The target is prefoldin subunit alpha.

Target sequence: MSEQQLKQTVSALDLRRAQLENLSQQQELIRGSIDEHLRAKETLENYLKINKEDELLVPVGAGVFIKTRTGDQKEAMSGIGSGIVVEQDIQEIVKHLDEQLEQLRRSAQELAAQAEKISGAVEELTRSAQQQYEALQRGASADGS

Starting minibinder sequence: RVPDRRRGRDVAYAYDTPEGTRYLVQIFLPDSRGRLVLPLAAITPDPDPFMADADEAEYVRLR

Predicted structure:
């Protein structure tokens, strides 16, 4: 009875730890998406400061740049899903990025809340497993194991 | 708290041309791991609008 109870507690612990690993992976993806959206927003905000008389440099890596100029209109091509790309005013793209950021931040908060709940369950199951193990050890000593 | 912008670093390299002093402005922004990447750069006679918004700004004179 006590040994089987301990096995059941350990199995529940394993399940909860697997759930935490899955949540950690989702949190990593959401954090990466937030960072990507912020970088895009800030890049576009800096692009808007480039005057028509300035040279725009597109970095391609290894310290290499392609020289170009901004267009007369402050527009960029934006993906809207399914491989579809549209031209939009950059100010509208920034507004859309802010809306997406708000949704991503809300999702990050929800994932963090779930992870906290599962961590609490792991702590409780750990305490139960310790108590069950100690009781098993006391029973084994009393029986002259 | 996620701020309105990420912590970035701008560097303006000053150099002379026959038309006057020019600045190569490099706008470094963090990636998802916090490492700085360079998504944008420009050559401009006036770097101040870029540098004023950066958390870290450095002016460097080229030879």
């Amino acid at each position: 009875m006590s040994e089987q109870q301990l096995k059941q507690t350990v199995s529940a612990l394993d399940l909860r730890r697997a759930q935490l690993e899955n949540l950690s992976q989702q949190q990593e993806l959401i954090r990466g998406s937030i960072d990507e959206h912020l970088r895009a927003k800030e890049t576009l905000e800096n692009y808007l400061k480039i005057n028509k008389e300035d040279e725009l440099l597109v970095p391609v890596g290894a310290g290499v740049f392609i020289k170009t100029r901004t267009g007369d209109q402050k527009e960029a091509m934006s993906g809207i899903g399914s491989g579809i790309v549209v031209e939009q005013d950059i100010q509208e793209i920034v507004k859309h990025l802010d809306e997406q950021l708000e949704q991503l931040r809300r999702s990050a908060q929800e994932l963090a809340a779930q992870a906290e709940k599962i961590s609490g369950a792991v702590e409780e199951l750990t305490r139960s497993a310790q108590q069950q193990y100690e009781a098993l050890q006391r029973g084994a000593s009393a029986d002259g194991s | 708290r996620v701020p309105d912008r990420r912590r970035g670093r701008d560097v303006a390299y000053a150099y002379d041309t026959p038309e006057g002093t020019r600045y190569l402005v490099q706008i470094f922004l963090p990636d998802s791991r916090g490492r700085l990447v360079l998504p944008l750069a420009a050559i401009t006679p006036d770097p101040d609008p870029f540098m004023a918004d950066a958390d870290e700004a450095e002016y460097v004179r080229l030879r």

None of these binders has been made or assayed; all structures and binding effects are computed predictions.

Step 1 makes A41K and A42I in the binder's third strand. Ala41 pairs its backbone with target Leu57 and touches target Leu57 and Phe65, while Ala42 rests on target Ile50. Within the binder, these changes sharply decrease predicted affinity. No reliable bound arrangement emerges, so contacts cannot show which mutation is responsible. The starting design remains the reference, the best so far and the basis for the next step.

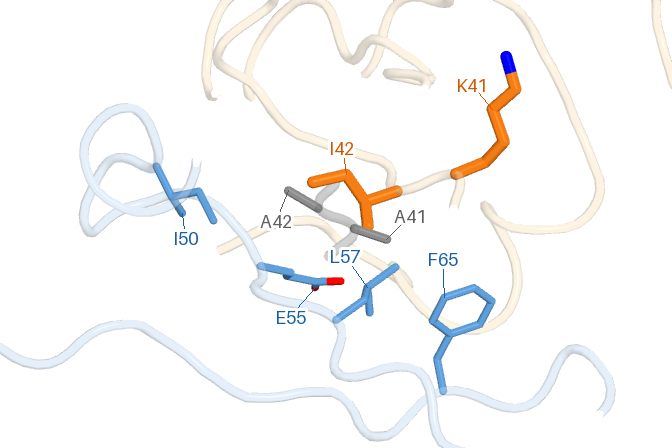
A41K and A42I laid onto the earlier pose, with old side chains gray, new ones orange, and target Ile50, Glu55, Leu57 and Phe65 blue. The close-ups each come from a single predicted structure, whose polar contacts are dashed; the discussion ignores those that don't recur across predictions.

Step 2 pairs A42I with P39L on the same strand. Binder Pro39 touches target Thr43, and Ala42 touches target Ile50. With both mutations, the binder is expected to bind more tightly. Leu39 spans target Arg39, Glu42 and Thr43, and Ile42 adds target Asp54. Elsewhere, binder Arg6 gains a salt bridge to target Asp35. The larger aliphatic side chains probably fill the interface better, though their contributions are not separated. Both enter the reference.

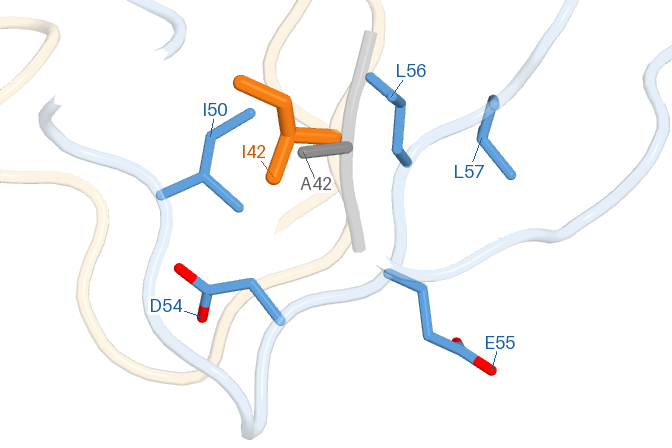
A42I beside target Ile50, Asp54, Glu55, Leu56 and Leu57.

Step 3 makes R6H, R7Y and P49V. In a binder loop, Arg6 pairs with target Asp35 and Arg7 grazes target Glu42; helical Pro49 hydrogen-bonds through its backbone to target Lys49. The set appears detrimental to predicted binding. His6 and Tyr7 find no lasting partner, Val49 leans on target Lys49, and binder Asp4 loses its salt bridge to target Arg105. The lost charge pairs may explain the decline.

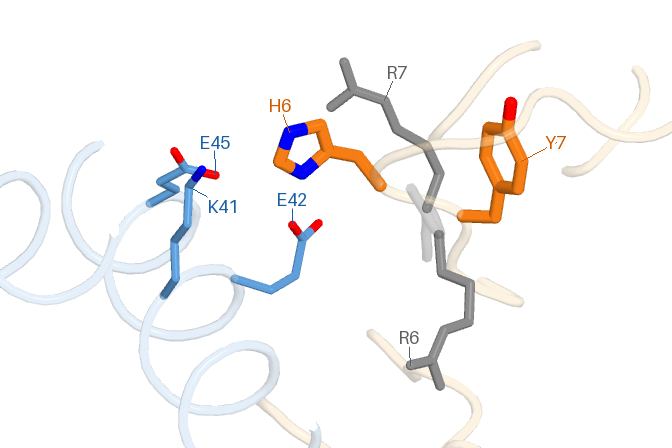
R6H and R7Y near target Lys41, Glu42 and Glu45, with the old binder laid onto the new pose.

Step 4 makes R5Y, A41N and D53W. Binder loop residue Arg5 brushes target Arg105, Ala41 pairs with target Leu57, and Asp53 forms a salt bridge with target Lys49. When these are tried, modelled binding drops steeply. The variant cannot be placed with confidence. Losing the acid beside target Lys49 is one possible cause.

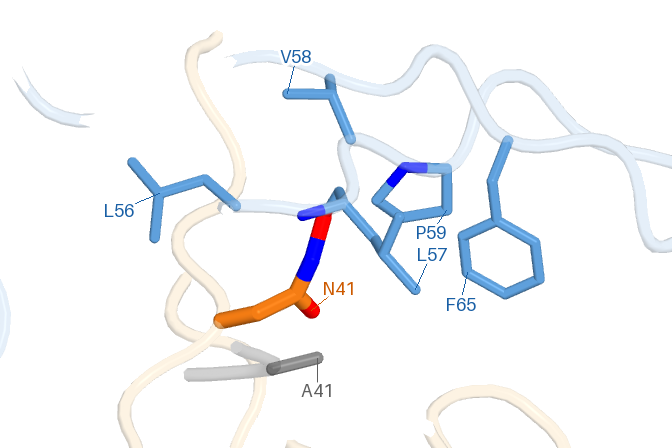
A41N among target Leu56, Leu57, Val58, Pro59 and Phe65.

Step 5 makes R6A and G8A in the binder's early loop. Arg6 pairs with target Asp35, and the Gly8 backbone hydrogen-bonds to target Glu42. The predicted effect is strongly unfavorable for binding. Neither alanine holds a contact, and binder Asp4 loses its bonds to target Arg105. New packing around target Leu56, Leu57 and Pro59 apparently cannot replace the loop's polar attachments.

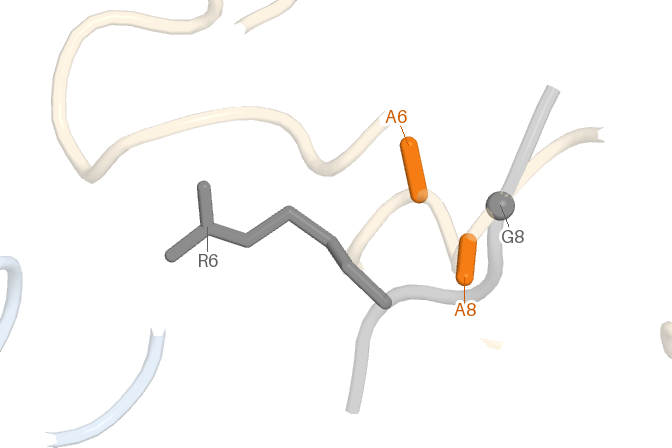
R6A and G8A, with the old binder laid onto the new pose and no target residue near enough to draw.

Step 6 makes G8N, D10K and A41K. Binder Gly8 bonds to target Glu42, first-strand Asp10 has no steady partner, and Ala41 lies against target Leu57. Note on this trio: predicted binding goes up. Asn8 both hydrogen-bonds to and packs against target Glu42. Lys10 bonds to target Asn46, despite the like charge of target Lys49 nearby. Lys41 keeps the backbone pairing and reaches target Phe65, so lysine here is tolerated in at least this context. The added contacts plausibly account for the gain, and all three mutations carry forward.

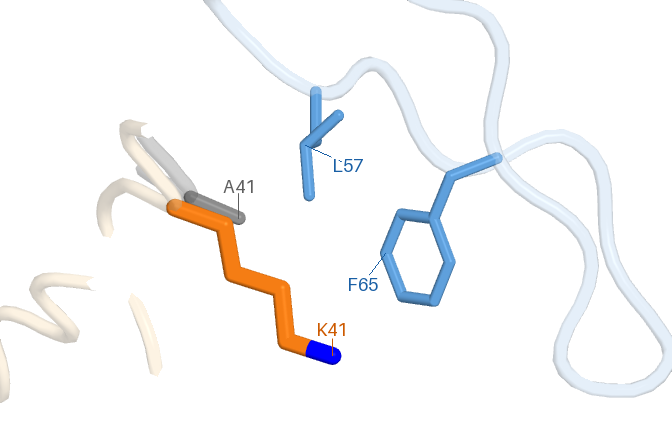
A41K beside target Leu57 and Phe65.

Step 7 makes K10Q, I27Q and T44R, one in each of three binder strands. Lys10 and Ile27 both meet target Asn46, and Thr44 hydrogen-bonds to target Asp54. These changes greatly decrease the binder's computed affinity. There is no dependable complex to inspect. Glutamine may be a poor substitute for the branched, strand-favoring Ile27, but any of the three could be at fault.

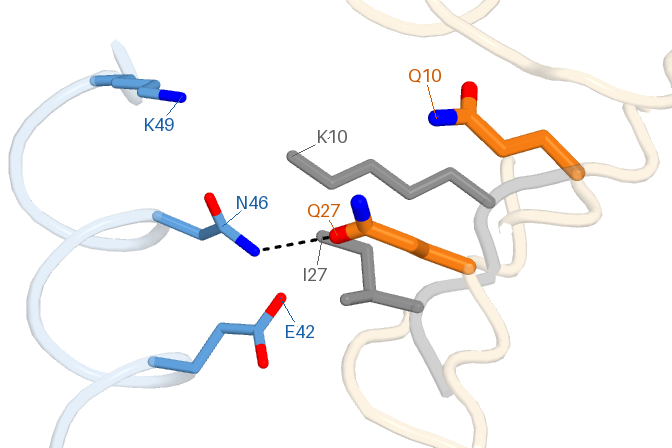
K10Q and I27Q near target Glu42, Asn46 and Lys49.

Step 8 makes K41A, T44S and P45S. Binder Lys41 touches target Leu57 and Phe65, Thr44 bonds to and rests on target Asp54, and loop residue Pro45 skims target Glu53 and Asp54. With these mutations, tighter binding is expected. Ala41 retains the backbone pairing, Ser44 keeps the hydrogen bond, and Ser45 makes only glancing contact. Binder Arg22 gains a salt bridge to target Glu55, and binder Leu38 regains target Phe65. Smaller side chains and a freer backbone may let the strand settle more comfortably. This becomes the reference.

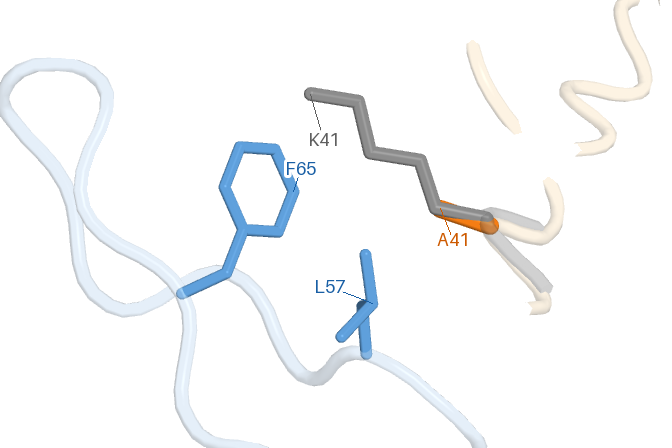
K41A beside target Leu57 and Phe65.

Step 9 makes K10M, L39H and A41L. Binder Lys10 bonds to target Asn46, Leu39 covers target Arg39, Glu42 and Thr43, and Ala41 pairs with target Leu57. In the prediction, the combination appears highly detrimental to binding. No trustworthy pose results. Methionine cannot donate lysine's hydrogen bond, and histidine may fit the target helix less well than leucine.

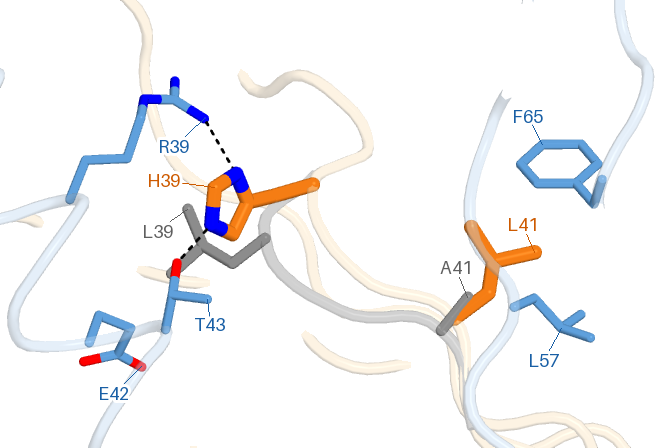
A41L and L39H with target Arg39, Glu42, Thr43, Leu57 and Phe65.

Step 10 makes S32N, I43E and D53E. Binder loop residue Ser32 touches target Arg31 and bonds to target Asp35. Ile43 pairs its backbone with target Glu55 and lies on target Leu57, while Asp53 bridges to target Lys49. On trying these, computed binding falls far below the reference. The binder's placement is uncertain. Glu43 is a suspect, since it would replace nonpolar packing with a negative charge near target Glu55.

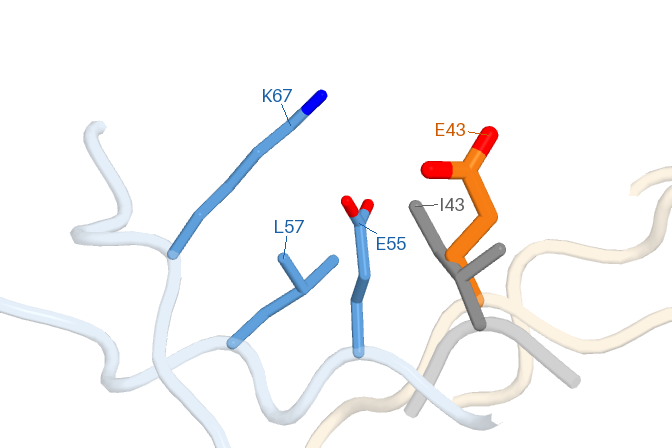
I43E near target Glu55, Leu57 and Lys67.

Step 11 makes D4E, S32N and L40A. Binder Asp4 pairs with target Arg105, Ser32 meets target Arg31 and Asp35, and third-strand Leu40 sits against target Thr43 and Asn46. Predicted effect: very unfavorable for binding. Glu4 merely grazes target Leu38, Asn32 keeps only a backbone bond to target Asp35, and Ala40 loses steady contact. All three sites give something up, so the cost may be shared.

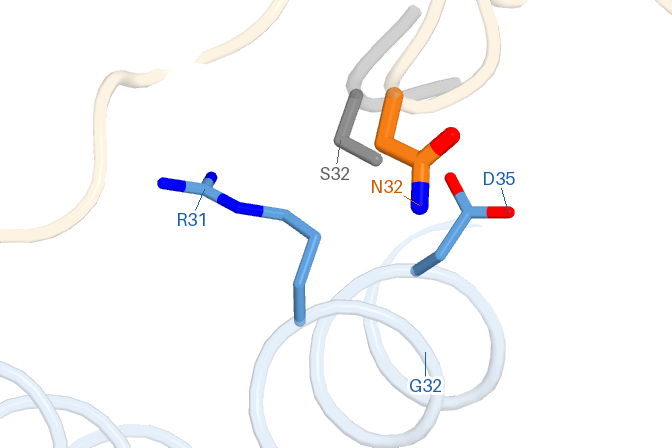
S32N beside target Arg31, Gly32 and Asp35.

Step 12 makes S44L and D53R. Binder Ser44 hydrogen-bonds to target Asp54, and Asp53, in a loop, pairs with target Lys49. Note on this pair: expected binding goes down sharply. Leu44 touches target Asp54 without bonding, Arg53 has no stable partner, and binder Pro49 loses its bond to target Lys49. The likely cost is two polar matches removed, with a positive charge now standing where an acid met the lysine.

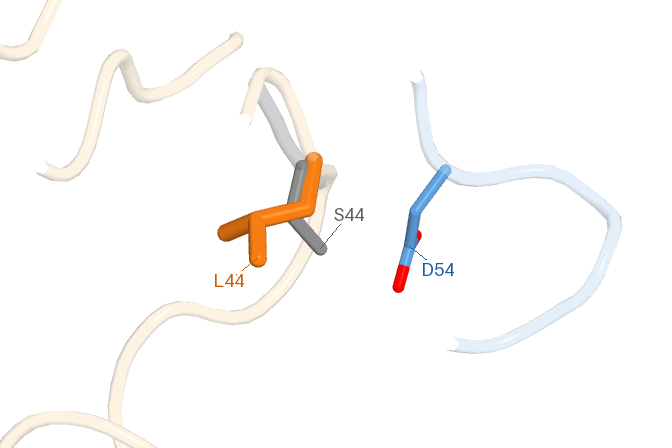
S44L beside target Asp54.

Step 13 makes D4N, D31N and L39R. Binder Asp4 bridges to target Arg105, second-strand Asp31 brushes target Asp35, and Leu39 lies across target Arg39, Glu42 and Thr43. Within the binder, these changes severely reduce predicted affinity. Asn4 trades the salt bridge for hydrogen bonds, Asn31 just reaches target Arg39, and the binder's new Arg39 sits close to that same target arginine. Repulsion and lost packing probably compound the missing charge pair.

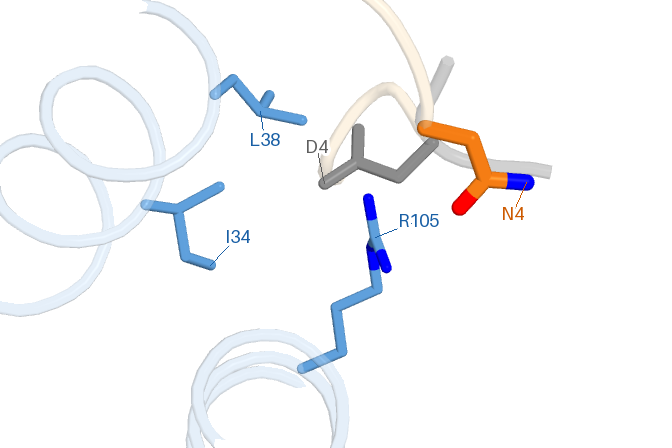
D4N near target Ile34, Leu38 and Arg105.

Step 14 makes L29A, L39I and P49H. Binder Leu29, in the second strand, covers target Leu38, Arg39 and Glu42; Leu39 rests on the same target helix, and Pro49 bonds to target Lys49. With these mutations, the binder is expected to bind much less tightly. Ile39 keeps leucine's partners and His49 still engages target Lys49, but Ala29 only skims target Glu42. Shortening Leu29 is the most visible loss, although it is not tested alone.

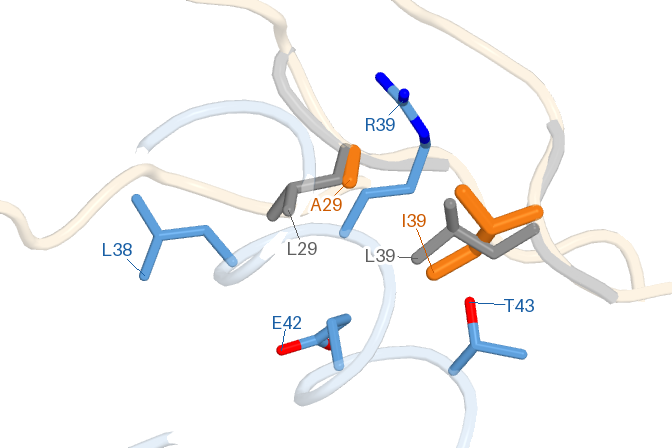
L39I and L29A against target Leu38, Arg39, Glu42 and Thr43.

Step 15 makes L39V and S44T. Binder Leu39 spans target Arg39, Glu42 and Thr43, and Ser44 bonds to target Asp54. The pair appears strongly detrimental to modelled binding. Val39 reaches only target Thr43, whereas Thr44 keeps the hydrogen bond. Binder Arg22 also loses target Glu55. Valine seems too short to cover the helix, though restoring threonine may undo part of step 8 as well.

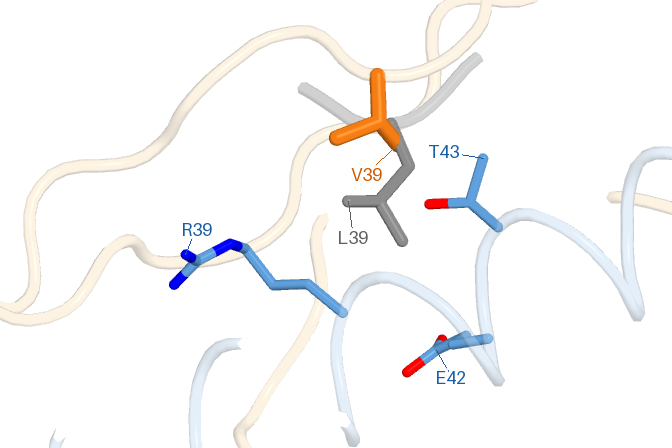
L39V beside target Arg39, Glu42 and Thr43.

Step 16 makes R22F, I27S and F50Y. In the binder's second strand, Arg22 bridges to target Glu55 and Ile27 touches target Asn46; helical Phe50 lies on target Lys49 and Ile50. When these are tried, predicted binding drops heavily. No convincing complex is found. Removing a charge pair while making two packing residues more polar could be enough to explain it.

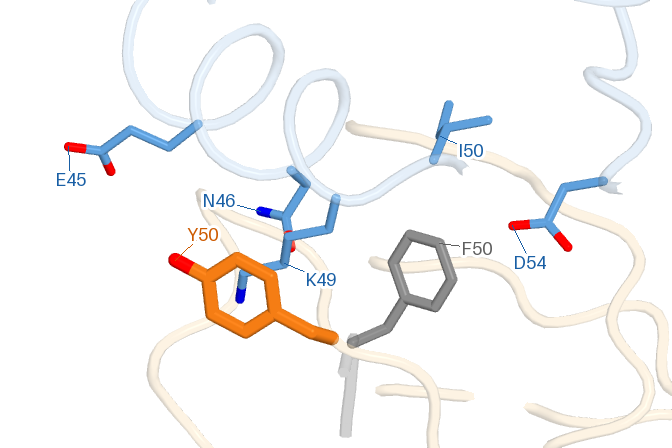
F50Y laid onto the earlier pose, near target Glu45, Asn46, Lys49, Ile50 and Asp54.

Step 17 makes I27V, D31E and L38M. Binder Ile27 meets target Asn46, Asp31 lightly touches target Asp35, and binder Leu38 rests on target Phe65. The computed effect is highly unfavorable for binding. Val27 and Met38 keep the same partners, and Glu31 gains a salt bridge to target Arg39. Elsewhere, the bridge from binder Arg22 to target Glu55 disappears, along with some packing on the target helix. The contacts do not readily explain so large a decline.

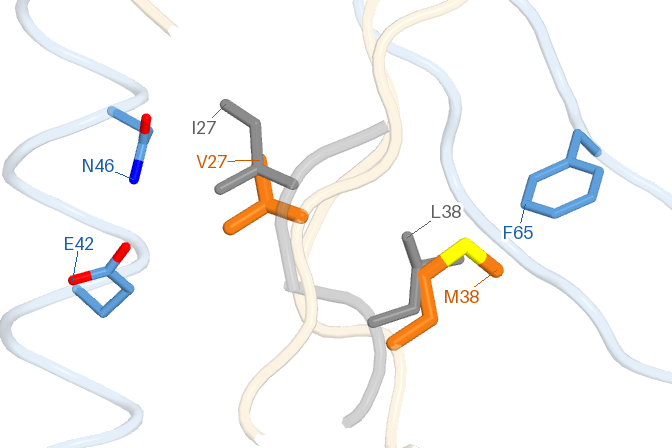
I27V and L38M with target Glu42, Asn46 and Phe65.

Step 18 makes D4H, N8T and D53E, all in binder loops. Asp4 pairs with target Arg105, Asn8 bonds to target Glu42, and Asp53 pairs with target Lys49. Note on these three: predicted binding goes down. Glu53 preserves its salt bridge, while His4 and Thr8 still touch their partners but lose the salt bridge and hydrogen bond, respectively. Packing alone seems a weaker substitute in this loop.

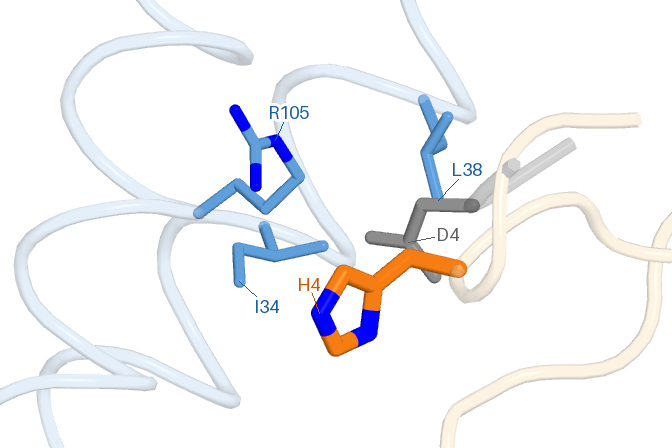
D4H near target Ile34, Leu38 and Arg105.

Step 19 makes V2P, N8K and L40Q. Binder Val2, in a loop, has no persistent contact, Asn8 bonds to target Glu42, and Leu40 sits against target Thr43 and Asn46. These changes greatly decrease the binder's predicted affinity. Pro2 stays unengaged, Lys8 and Lys10 both bridge to target Glu42, and Gln40 hydrogen-bonds to target Thr43 and Asn46. However, binder Asp53 now lies near the like-charged target Glu42, and binder Val37 and Ile42 lose some packing. The new bonds may not repay the cost of stripping water from a polar side chain where leucine sat.

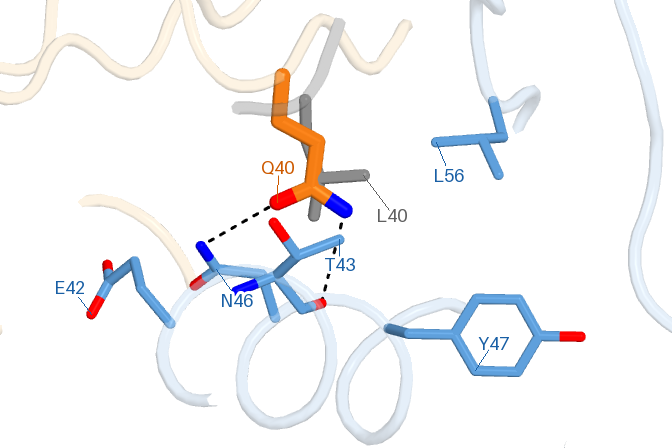
L40Q among target Glu42, Thr43, Asn46, Tyr47 and Leu56.

The best design overall is the reference from step 8, predicted to bind far better than the start. It carries G8N, D10K, P39L, A42I, T44S and P45S, with position 41 back at alanine.

Final sequence: RVPDRRRNRKVAYAYDTPEGTRYLVQIFLPDSRGRLVLLLAIISSDPDPFMADADEAEYVRLR

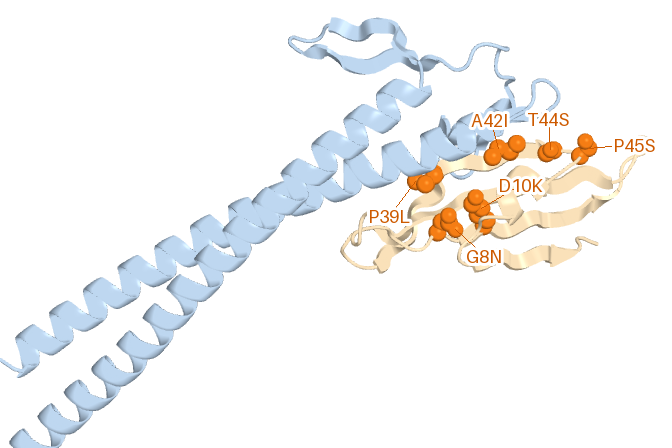
The final complex, with the target pale blue, the binder pale orange, and side chains that differ from the start as orange spheres.

Against this target, the predictions favor a binder strand that pairs with target Leu57 and Glu55 through the backbones of Ala41 and Ile43, surrounded by nonpolar packing. Leucines at binder positions 29, 39 and 40 cover the target helix from Leu38 to Asn46, assisted by binder Ile27. Binder Ile42 and Phe50 meet target Ile50, and binder Leu38 meets target Phe65. Alanine suffices at binder position 41, and a small hydrogen-bonding serine at 44 suits target Asp54.

Around that core, the predictions favor complementary charges: binder Asp4 with target Arg105, Arg6 with target Asp35, Arg22 with target Glu55, and Asp53 with target Lys49. Binder Asn8, Lys10 and Ser32 add hydrogen bonds to target Glu42, Asn46 and Asp35, respectively. Because every step changes several residues, each single-position preference is an inference. Taken together, the predictions argue against shortening the central leucines or making them polar, removing or reversing the paired charges, and putting a positive side chain at binder position 39, beside target Arg39.